# Working through a nanobody interface on a DUF512 protein

The starting design is a 114-residue nanobody modelled against a DUF512 domain-containing protein from Chloroflexota. All structures and binding effects here are computed, and experiments might show something different.

Target sequence: MPQPRRVTLVTSVMARPVIEQFAEDIRRTERLEVQVLPIVNKFFGEEVTVAGLLCGQDVLAALEESGNLGDLVLLPRVMLDNEGVRFLDDVTVEEFKARLPVRVEFVRNAQETIDAIRSLAAPTREATAPKVTVRIQAR

Starting nanobody: QVQLVESGGGLVQAEGSLRLSCLVSGDTDNILSMGWYRQAPGKQREFVARILAFGGTEYADSVRGRFTISKDNSKKTLYLQMGSLQPEDTAVYYCRLMKREAYWGQGTQVTVSS

Backbone model:
Amino acid sequence: MPQPRRVTLVTSVMARPVIEQFAEDIRRTERLEVQVLPIVNKFFGEEVTVAGLLCGQDVLAALEESGNLGDLVLLPRVMLDNEGVRFLDDVTVEEFKARLPVRVEFVRNAQETIDAIRSLAAPTREATAPKVTVRIQAR
Amino acid sequence: QVQLVESGGGLVQAEGSLRLSCLVSGDTDNILSMGWYRQAPGKQREFVARILAFGGTEYADSVRGRFTISKDNSKKTLYLQMGSLQPEDTAVYYCRLMKREAYWGQGTQVTVSS
Repeated sequence: MPQPRRVTLVTSVMARPVIEQFAEDIRRTERLEVQVLPIVNKFFGEEVTVAGLLCGQDVLAALEESGNLGDLVLLPRVMLDNEGVRFLDDVTVEEFKARLPVRVEFVRNAQETIDAIRSLAAPTREATAPKVTVRIQAR
Repeated sequence: QVQLVESGGGLVQAEGSLRLSCLVSGDTDNILSMGWYRQAPGKQREFVARILAFGGTEYADSVRGRFTISKDNSKKTLYLQMGSLQPEDTAVYYCRLMKREAYWGQGTQVTVSS
């Protein structure tokens, strides 16, 4: 059963180069499979690359087409309204999470991303042991 | 575990109709989508139709208006009603169920003679 742990990082087209660099750092330090999934905004065209304009339906379609969601899907928090309740196309966060068969988190920055990844890859880490010294056996 | 078993394929003349079925067994909780793909000889597998978790349906342009996807949750069965069949529709048709990852059936051959 020890399948490779996989995290899916959802990004906009504009942010993709930065997210790919971050993903490579995560692959090295956390020893996980990281899938970077750039979402094309089909409603406004490919020139619209800002993450805040990505619709929930576009994200769902891309995740479905990927064929493997992994163990954790991370989305940019900026995709949601100010209250964190819904996407631009009125898909609510609750509907989105309820329909996906994997854990979903919305993240604002690199630290929240790392925190979410580490909470998945290991048991709750409330001990004083350094996280970076916990060897990930995924190969 | 999920298992998918297709049936209903066969030989049919152009302009004919077929209905494909896909019986789903196993854990059917938290399905993201169910759909049909096809692969003609020497070509890559291509999308045909799917039902999404939010209830929407999507069709490839090449089949829109001729094919209808539907499901019967009580029978755990996904259907593809294919009408106005053409020789270009000849392919092995695969049922696909997407949860955390994709599951595929073994495929059923559809052959449309001219």

Residues are numbered sequentially along each chain, not by an antibody scheme. All three binding loops, CDR1 to CDR3, meet the target. The binder's Ser33, Arg50 and Arg96 make polar contacts with the target's helical Glu64, Leu32 and Phe54 lie against nearby hydrophobic residues, and CDR3 follows the target loop from Gly67 to Asp71.

Each candidate makes substitutions in the parent sequence, meaning the best design so far.

## 1. F54L + R100I

Binder Phe54 in CDR2 rests on target Leu60, Val91 and Arg99. Binder Arg100 in CDR3 forms a salt bridge with target Asp71 and hydrogen bonds to the Leu69 and Gly70 backbone. Does F54L + R100I strengthen the predicted hold?

Result: No, predicted binding gets much weaker, and no reliable pose emerges. A lost ring or a branched side chain beside the loop could be responsible.

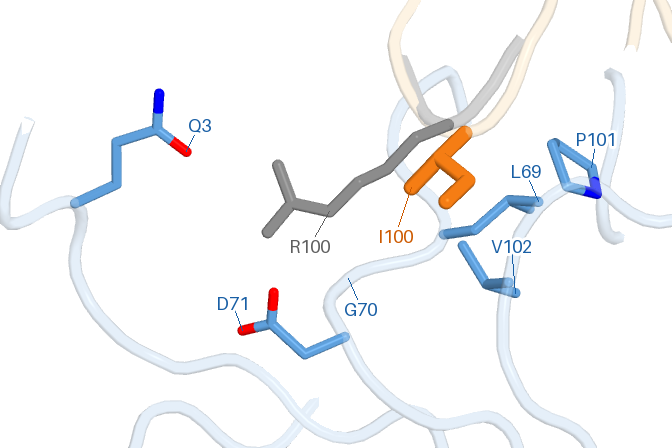
R100I overlaid on the parent pose near target Leu69, Gly70 and Asp71, with the old side chain gray, the new one orange and target residues blue. In every panel, a dashed line is a polar contact in that particular model; the text follows the consensus of the predictions, so the two can differ.

## 2. G56F + R100A

Binder Gly56 in CDR2 has no steady contact, while Arg100 still pairs with target Asp71. Is G56F + R100A tolerated without loss of predicted affinity?

Result: Yes, modelled affinity even improves, and this becomes the parent sequence. Phe56 covers target Gln57, Leu60 and Val91. Ala100 gives up the salt bridge but keeps the backbone bond to Leu69, and framework Tyr37 gains a hydrogen bond to target Glu64. Burying more hydrophobic surface plausibly helps, though neither substitution is tested alone.

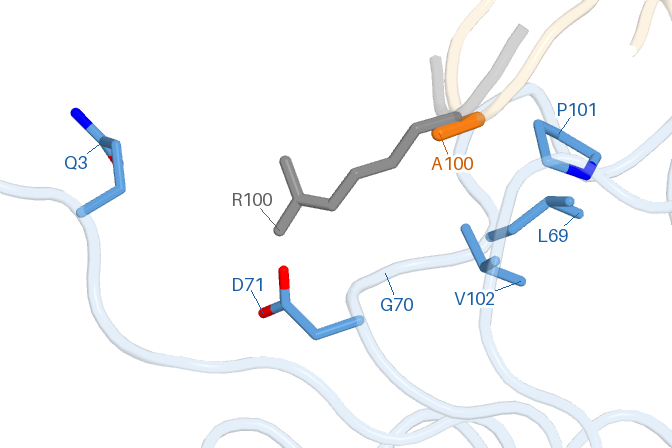
R100A near target Leu69, Gly70 and Asp71.

## 3. R50Y + A102W

Binder Arg50 in CDR2 forms salt bridges with target Glu64 and Glu65, and Ala102 in CDR3 bonds backbone to backbone with target Gly67. Which direction does predicted binding move with R50Y + A102W?

Result: Sharply downward, with no dependable placement. Tyrosine cannot replace the positive charge, and tryptophan may crowd the loop.

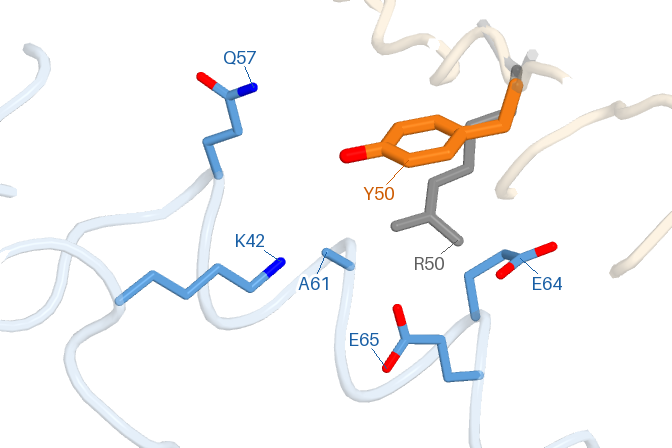
R50Y overlaid on the parent pose near target Lys42, Glu64 and Glu65.

## 4. M98K + E101N

In CDR3, Met98 lies against target Glu64, Gly67, Asn68 and Leu69, while Glu101 only grazes Gly67 and Asn68. Is M98K + E101N predicted to be harmful or helpful?

Result: Very harmful, apparently, and the model finds no convincing complex. Burying a lysine charge beside Leu69 may be costly, though Asn101 could contribute.

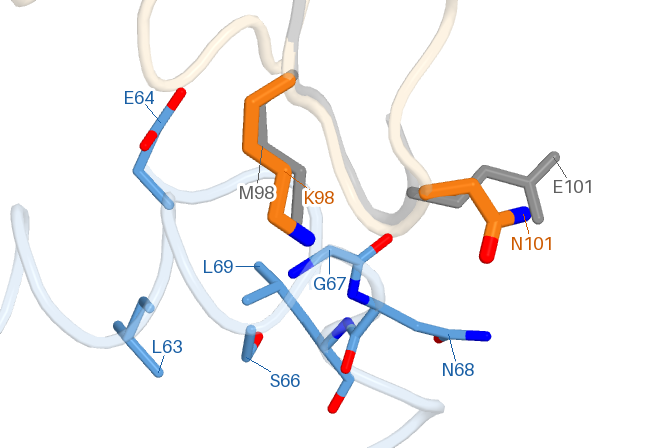
M98K + E101N overlaid on the parent pose near target Glu64, Gly67, Asn68 and Leu69.

## 5. R50K

Binder Arg50 reaches both target Glu64 and Glu65, with the like-charged Lys42 close by. Does R50K strengthen the modelled grip?

Result: No, predicted binding gets weaker. Lys50 pairs only with Glu64, and binder Tyr37 loses its hydrogen bond to that glutamate. Arginine's longer reach and broad guanidinium group seem better suited to spanning two acids.

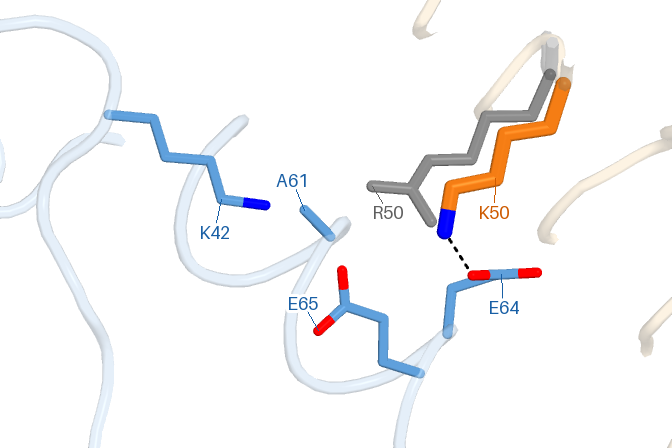
R50K near target Lys42, Glu64 and Glu65.

## 6. L32F + R96K

Binder Leu32 in CDR1 sits among target Leu63, Glu64, Leu69 and Leu100. Binder Arg96 in CDR3 engages both the charge and the backbone of Glu64. Is L32F + R96K tolerated without loss of computed affinity?

Result: Yes, predicted affinity rises, and both substitutions join the parent sequence. Phe32 extends to target Pro101 and Lys96 keeps both Glu64 interactions, although binder Asn30 and Ile31 lose hydrogen bonds. Fuller hydrophobic packing is a likely reason, but the two effects cannot be separated.

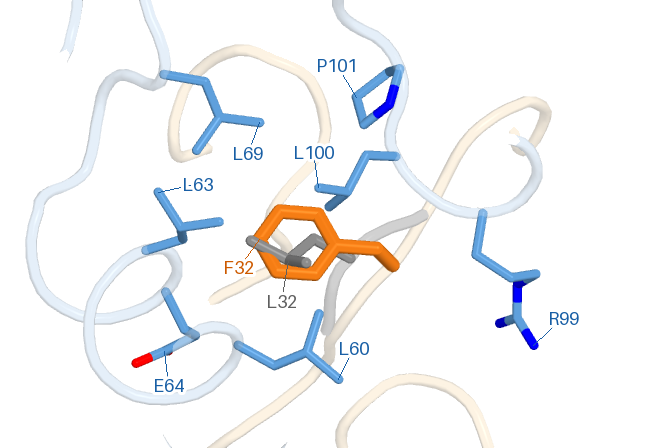
L32F among target Leu63, Leu69, Leu100 and Pro101.

## 7. F32W

Binder Phe32 now contacts target Leu63, Glu64, Leu69, Leu100 and Pro101. Which way does modelled binding move with F32W?

Result: Steeply downward, leaving no trustworthy pose. The double ring is probably too large for this hollow.

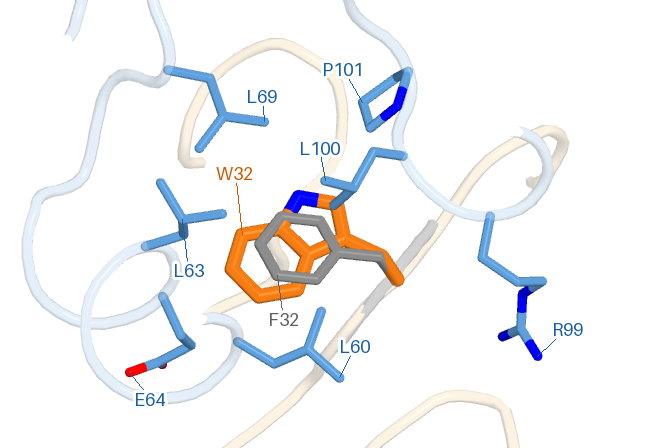
F32W overlaid on the parent pose among target Leu63, Leu69, Leu100 and Pro101.

## 8. F56Q

Binder Phe56 covers target Gln57, Leu60 and Val91. Is F56Q expected to harm or help binding?

Result: It apparently does considerable harm. Gln56 hydrogen bonds to target Arg99 but abandons all three contacts. One polar bond seems a poor exchange for covering a hydrophobic patch, which supports a role for Phe56 in the earlier gain.

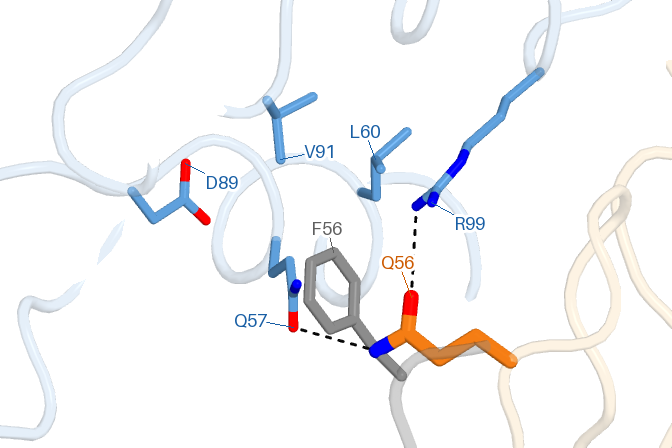
F56Q near target Gln57, Leu60, Val91 and Arg99.

## 9. A102V

Binder Ala102 nestles against target Gly67, their backbones hydrogen bonded. Does A102V tighten the predicted hold?

Result: No, computed binding is far weaker, with no settled pose. Valine's branch may obstruct the close backbone approach, which would also fit the outcome of the candidate carrying Trp102.

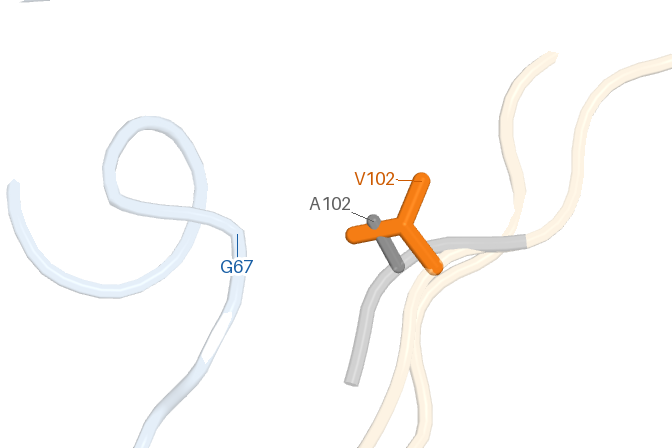
A102V beside target Gly67.

## 10. T57I

Binder Thr57 in CDR2 makes only glancing contact with target Gln57. Is T57I tolerated without loss of predicted affinity?

Result: Yes, modelled affinity improves, and Ile57 enters the parent sequence. It remains just as peripheral, while binder Ile31 regains a backbone hydrogen bond to target Arg99. Its own contacts do not explain the gain, so the effect may be indirect.

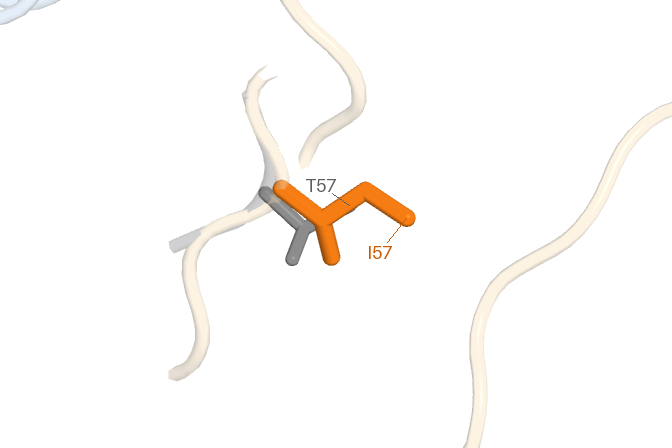
T57I, with no target residue close enough to be drawn.

## 11. F32M + F56Y

Binder Phe32 now touches target Leu60 as well as Leu63, Glu64, Leu69, Leu100 and Pro101. Phe56 covers target Gln57, Leu60 and Val91. Where does predicted binding go with F32M + F56Y?

Result: Nowhere; it stays roughly flat, and the parent sequence is kept. Met32 retains every contact except Leu100, while Tyr56 keeps the ring's contacts and adds a hydrogen bond to target Asp89. Both may be adequate replacements, or a loss may offset a gain.

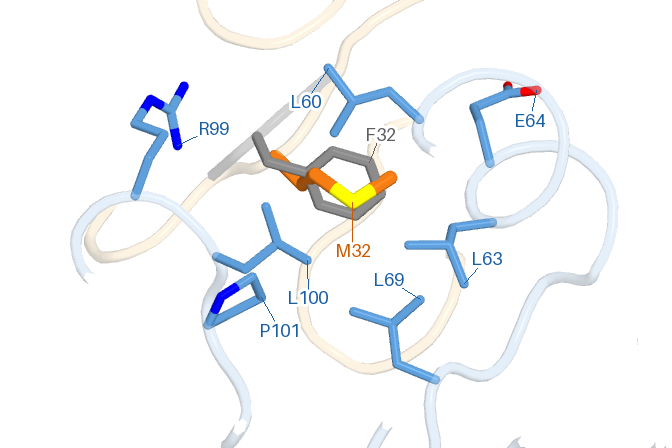
F32M among target Leu60, Leu63, Leu69 and Leu100.

## 12. S33G

Binder Ser33 in CDR1 rests against target Glu64. Is S33G harmful or helpful in the model?

Result: Severely harmful, apparently, as no credible pose remains. Glycine removes a small contact and may make the loop too flexible to position Phe32.

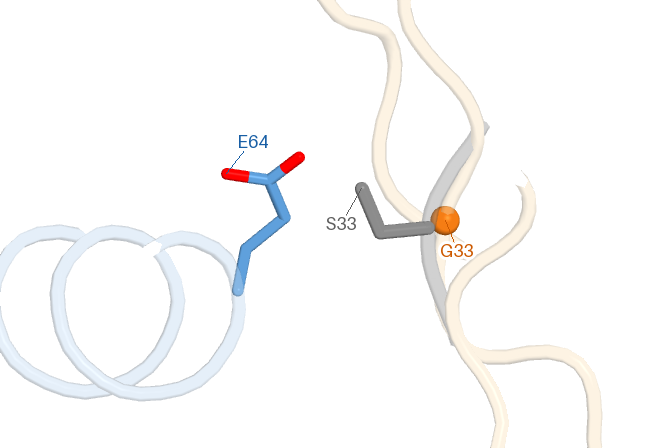
S33G overlaid on the parent pose beside target Glu64.

## 13. F54W + E101Y

Binder Phe54 contacts target Leu60, Val91, Glu95, Phe96 and Arg99, while Glu101 skims target Gly67 and Asn68. Does F54W + E101Y strengthen predicted binding?

Result: No, it is predicted to weaken greatly. Tyr101 meets Asn68, but Trp54 keeps only Leu60 and Arg99. The larger ring may not seat as deeply, though the tyrosine's share is unknown.

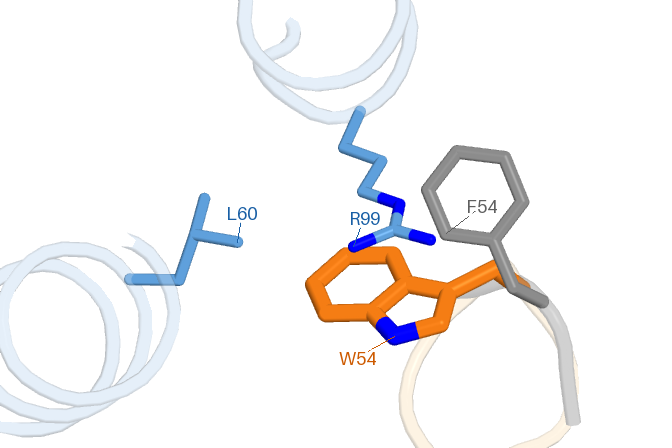
F54W near target Leu60 and Arg99, with the parent binder overlaid on the new pose.

## 14. M98I + E101I

Binder Met98 touches target Glu64, Gly67 and Leu69, and Glu101 remains at the margin. Is M98I + E101I tolerated without loss of modelled affinity?

Result: No, much predicted affinity is lost. Ile101 contacts target Asn68, but Ile98 reaches only Glu64. Methionine's long, flexible chain probably suits this loop better. However, both candidates that alter Met98 also alter Glu101, so the cause is uncertain.

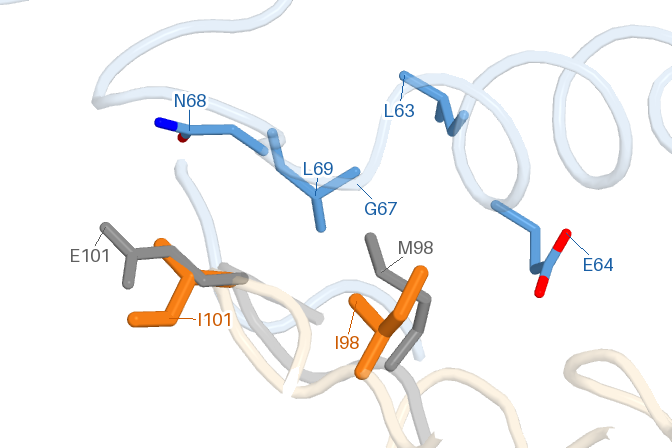
M98I + E101I near target Glu64, Gly67, Asn68 and Leu69.

## 15. I31L + L52I

Binder Ile31 in CDR1 bonds through its backbone to target Arg99, and Leu52 in CDR2 lies along target Leu60, Ala61 and Glu64. Which direction does computed binding take with I31L + L52I?

Result: Far downward, without a reliable placement. Both substitutions only move a branch point, so shape appears to matter at one or both positions.

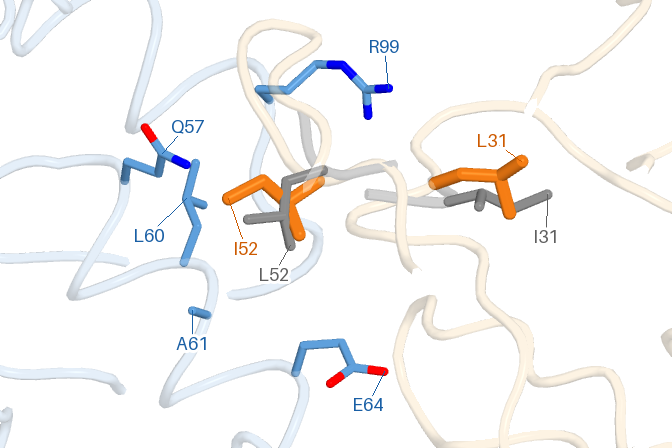
I31L + L52I overlaid on the parent pose near target Leu60, Ala61, Glu64 and Arg99.

## 16. F32G + E58K

Binder Phe32 fills the leucine-lined hollow. Binder Glu58 in CDR2 forms a salt bridge with target Lys42 and a hydrogen bond with Gln57. Is F32G + E58K predicted to hurt or help?

Result: It apparently hurts badly, and no convincing complex forms. Glycine would empty the hollow and lysine would face a like charge, either of which might suffice.

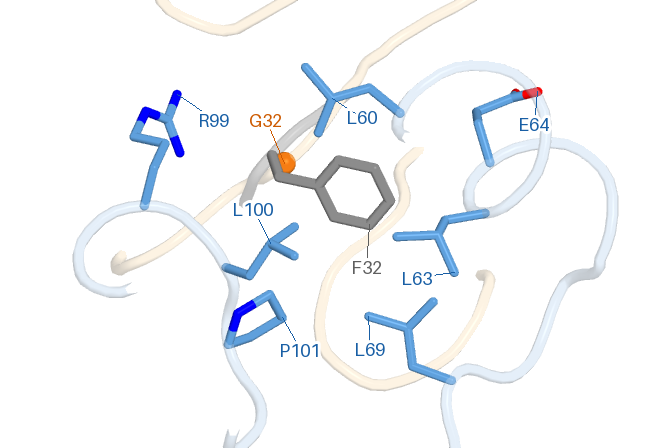
F32G overlaid on the parent pose among target Leu60, Leu63, Leu69 and Leu100.

## 17. F32L + F56L

Binder Phe32 and Phe56 both touch target Leu60, with Phe56 also covering Gln57 and Val91. Does F32L + F56L strengthen the modelled hold?

Result: No, predicted binding gets much weaker. Leu32 loses only Leu60, whereas Leu56 merely brushes Gln57. The contacts point mainly to position 56, although both changes may count.

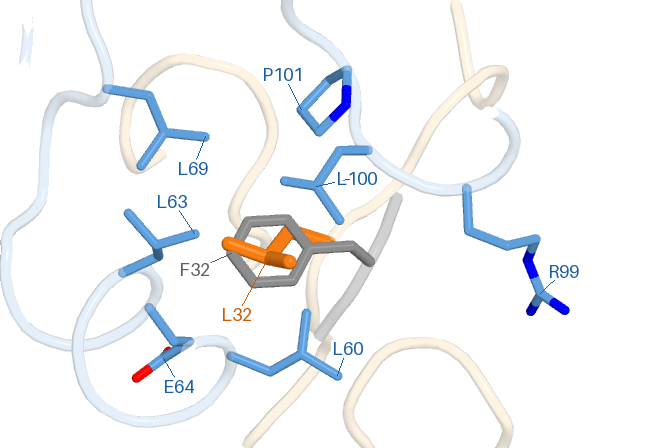
F32L among target Leu60, Leu63, Leu69 and Leu100.

## The final design

Candidate 10 is the best overall, carrying L32F + G56F + T57I + R96K + R100A. Its predicted binding is far better than the starting design's, with moderate confidence in the interface.

Final sequence: QVQLVESGGGLVQAEGSLRLSCLVSGDTDNIFSMGWYRQAPGKQREFVARILAFGFIEYADSVRGRFTISKDNSKKTLYLQMGSLQPEDTAVYYCKLMKAEAYWGQGTQVTVSS

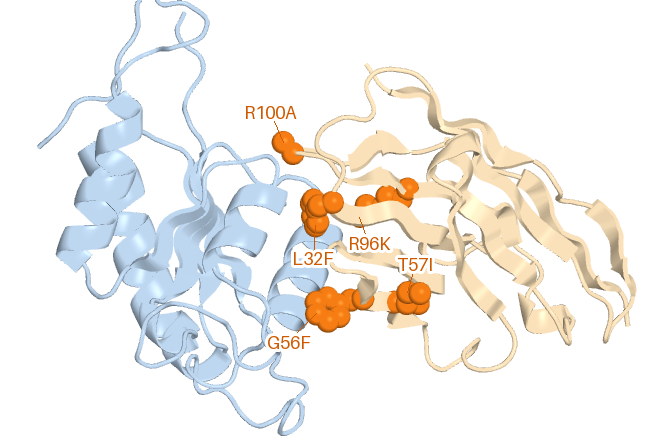
The final complex, with the target pale blue, the binder pale orange and side chains that differ from the start as orange spheres.

## What this target wants

The predictions favor hydrophobic side chains of well-matched size. Binder position 32 suits phenylalanine, or perhaps methionine, in the hollow formed by target Leu63, Leu69 and Leu100. Over target Leu60 and Val91, they favor phenylalanine at binder position 54 and phenylalanine or tyrosine at 56. Ile57 helps for unclear reasons.

Target Glu64 is the polar hub, met by binder Ser33, Tyr37, Lys96 and Arg50, whose arginine also spans Glu65. Binder Glu58 complements target Lys42. Along the target's Gly67 to Leu69 loop, the favored design uses Met98 and the backbone bonds of Ala100 and Ala102, with no salt bridge to Asp71.

The models argue against tryptophan at binder position 32, glycine at 33, lysine at 50, glutamine at 56 and added bulk at 102. Paired substitutions also suggest caution at 31, 52, 54, 58, 98 and 101.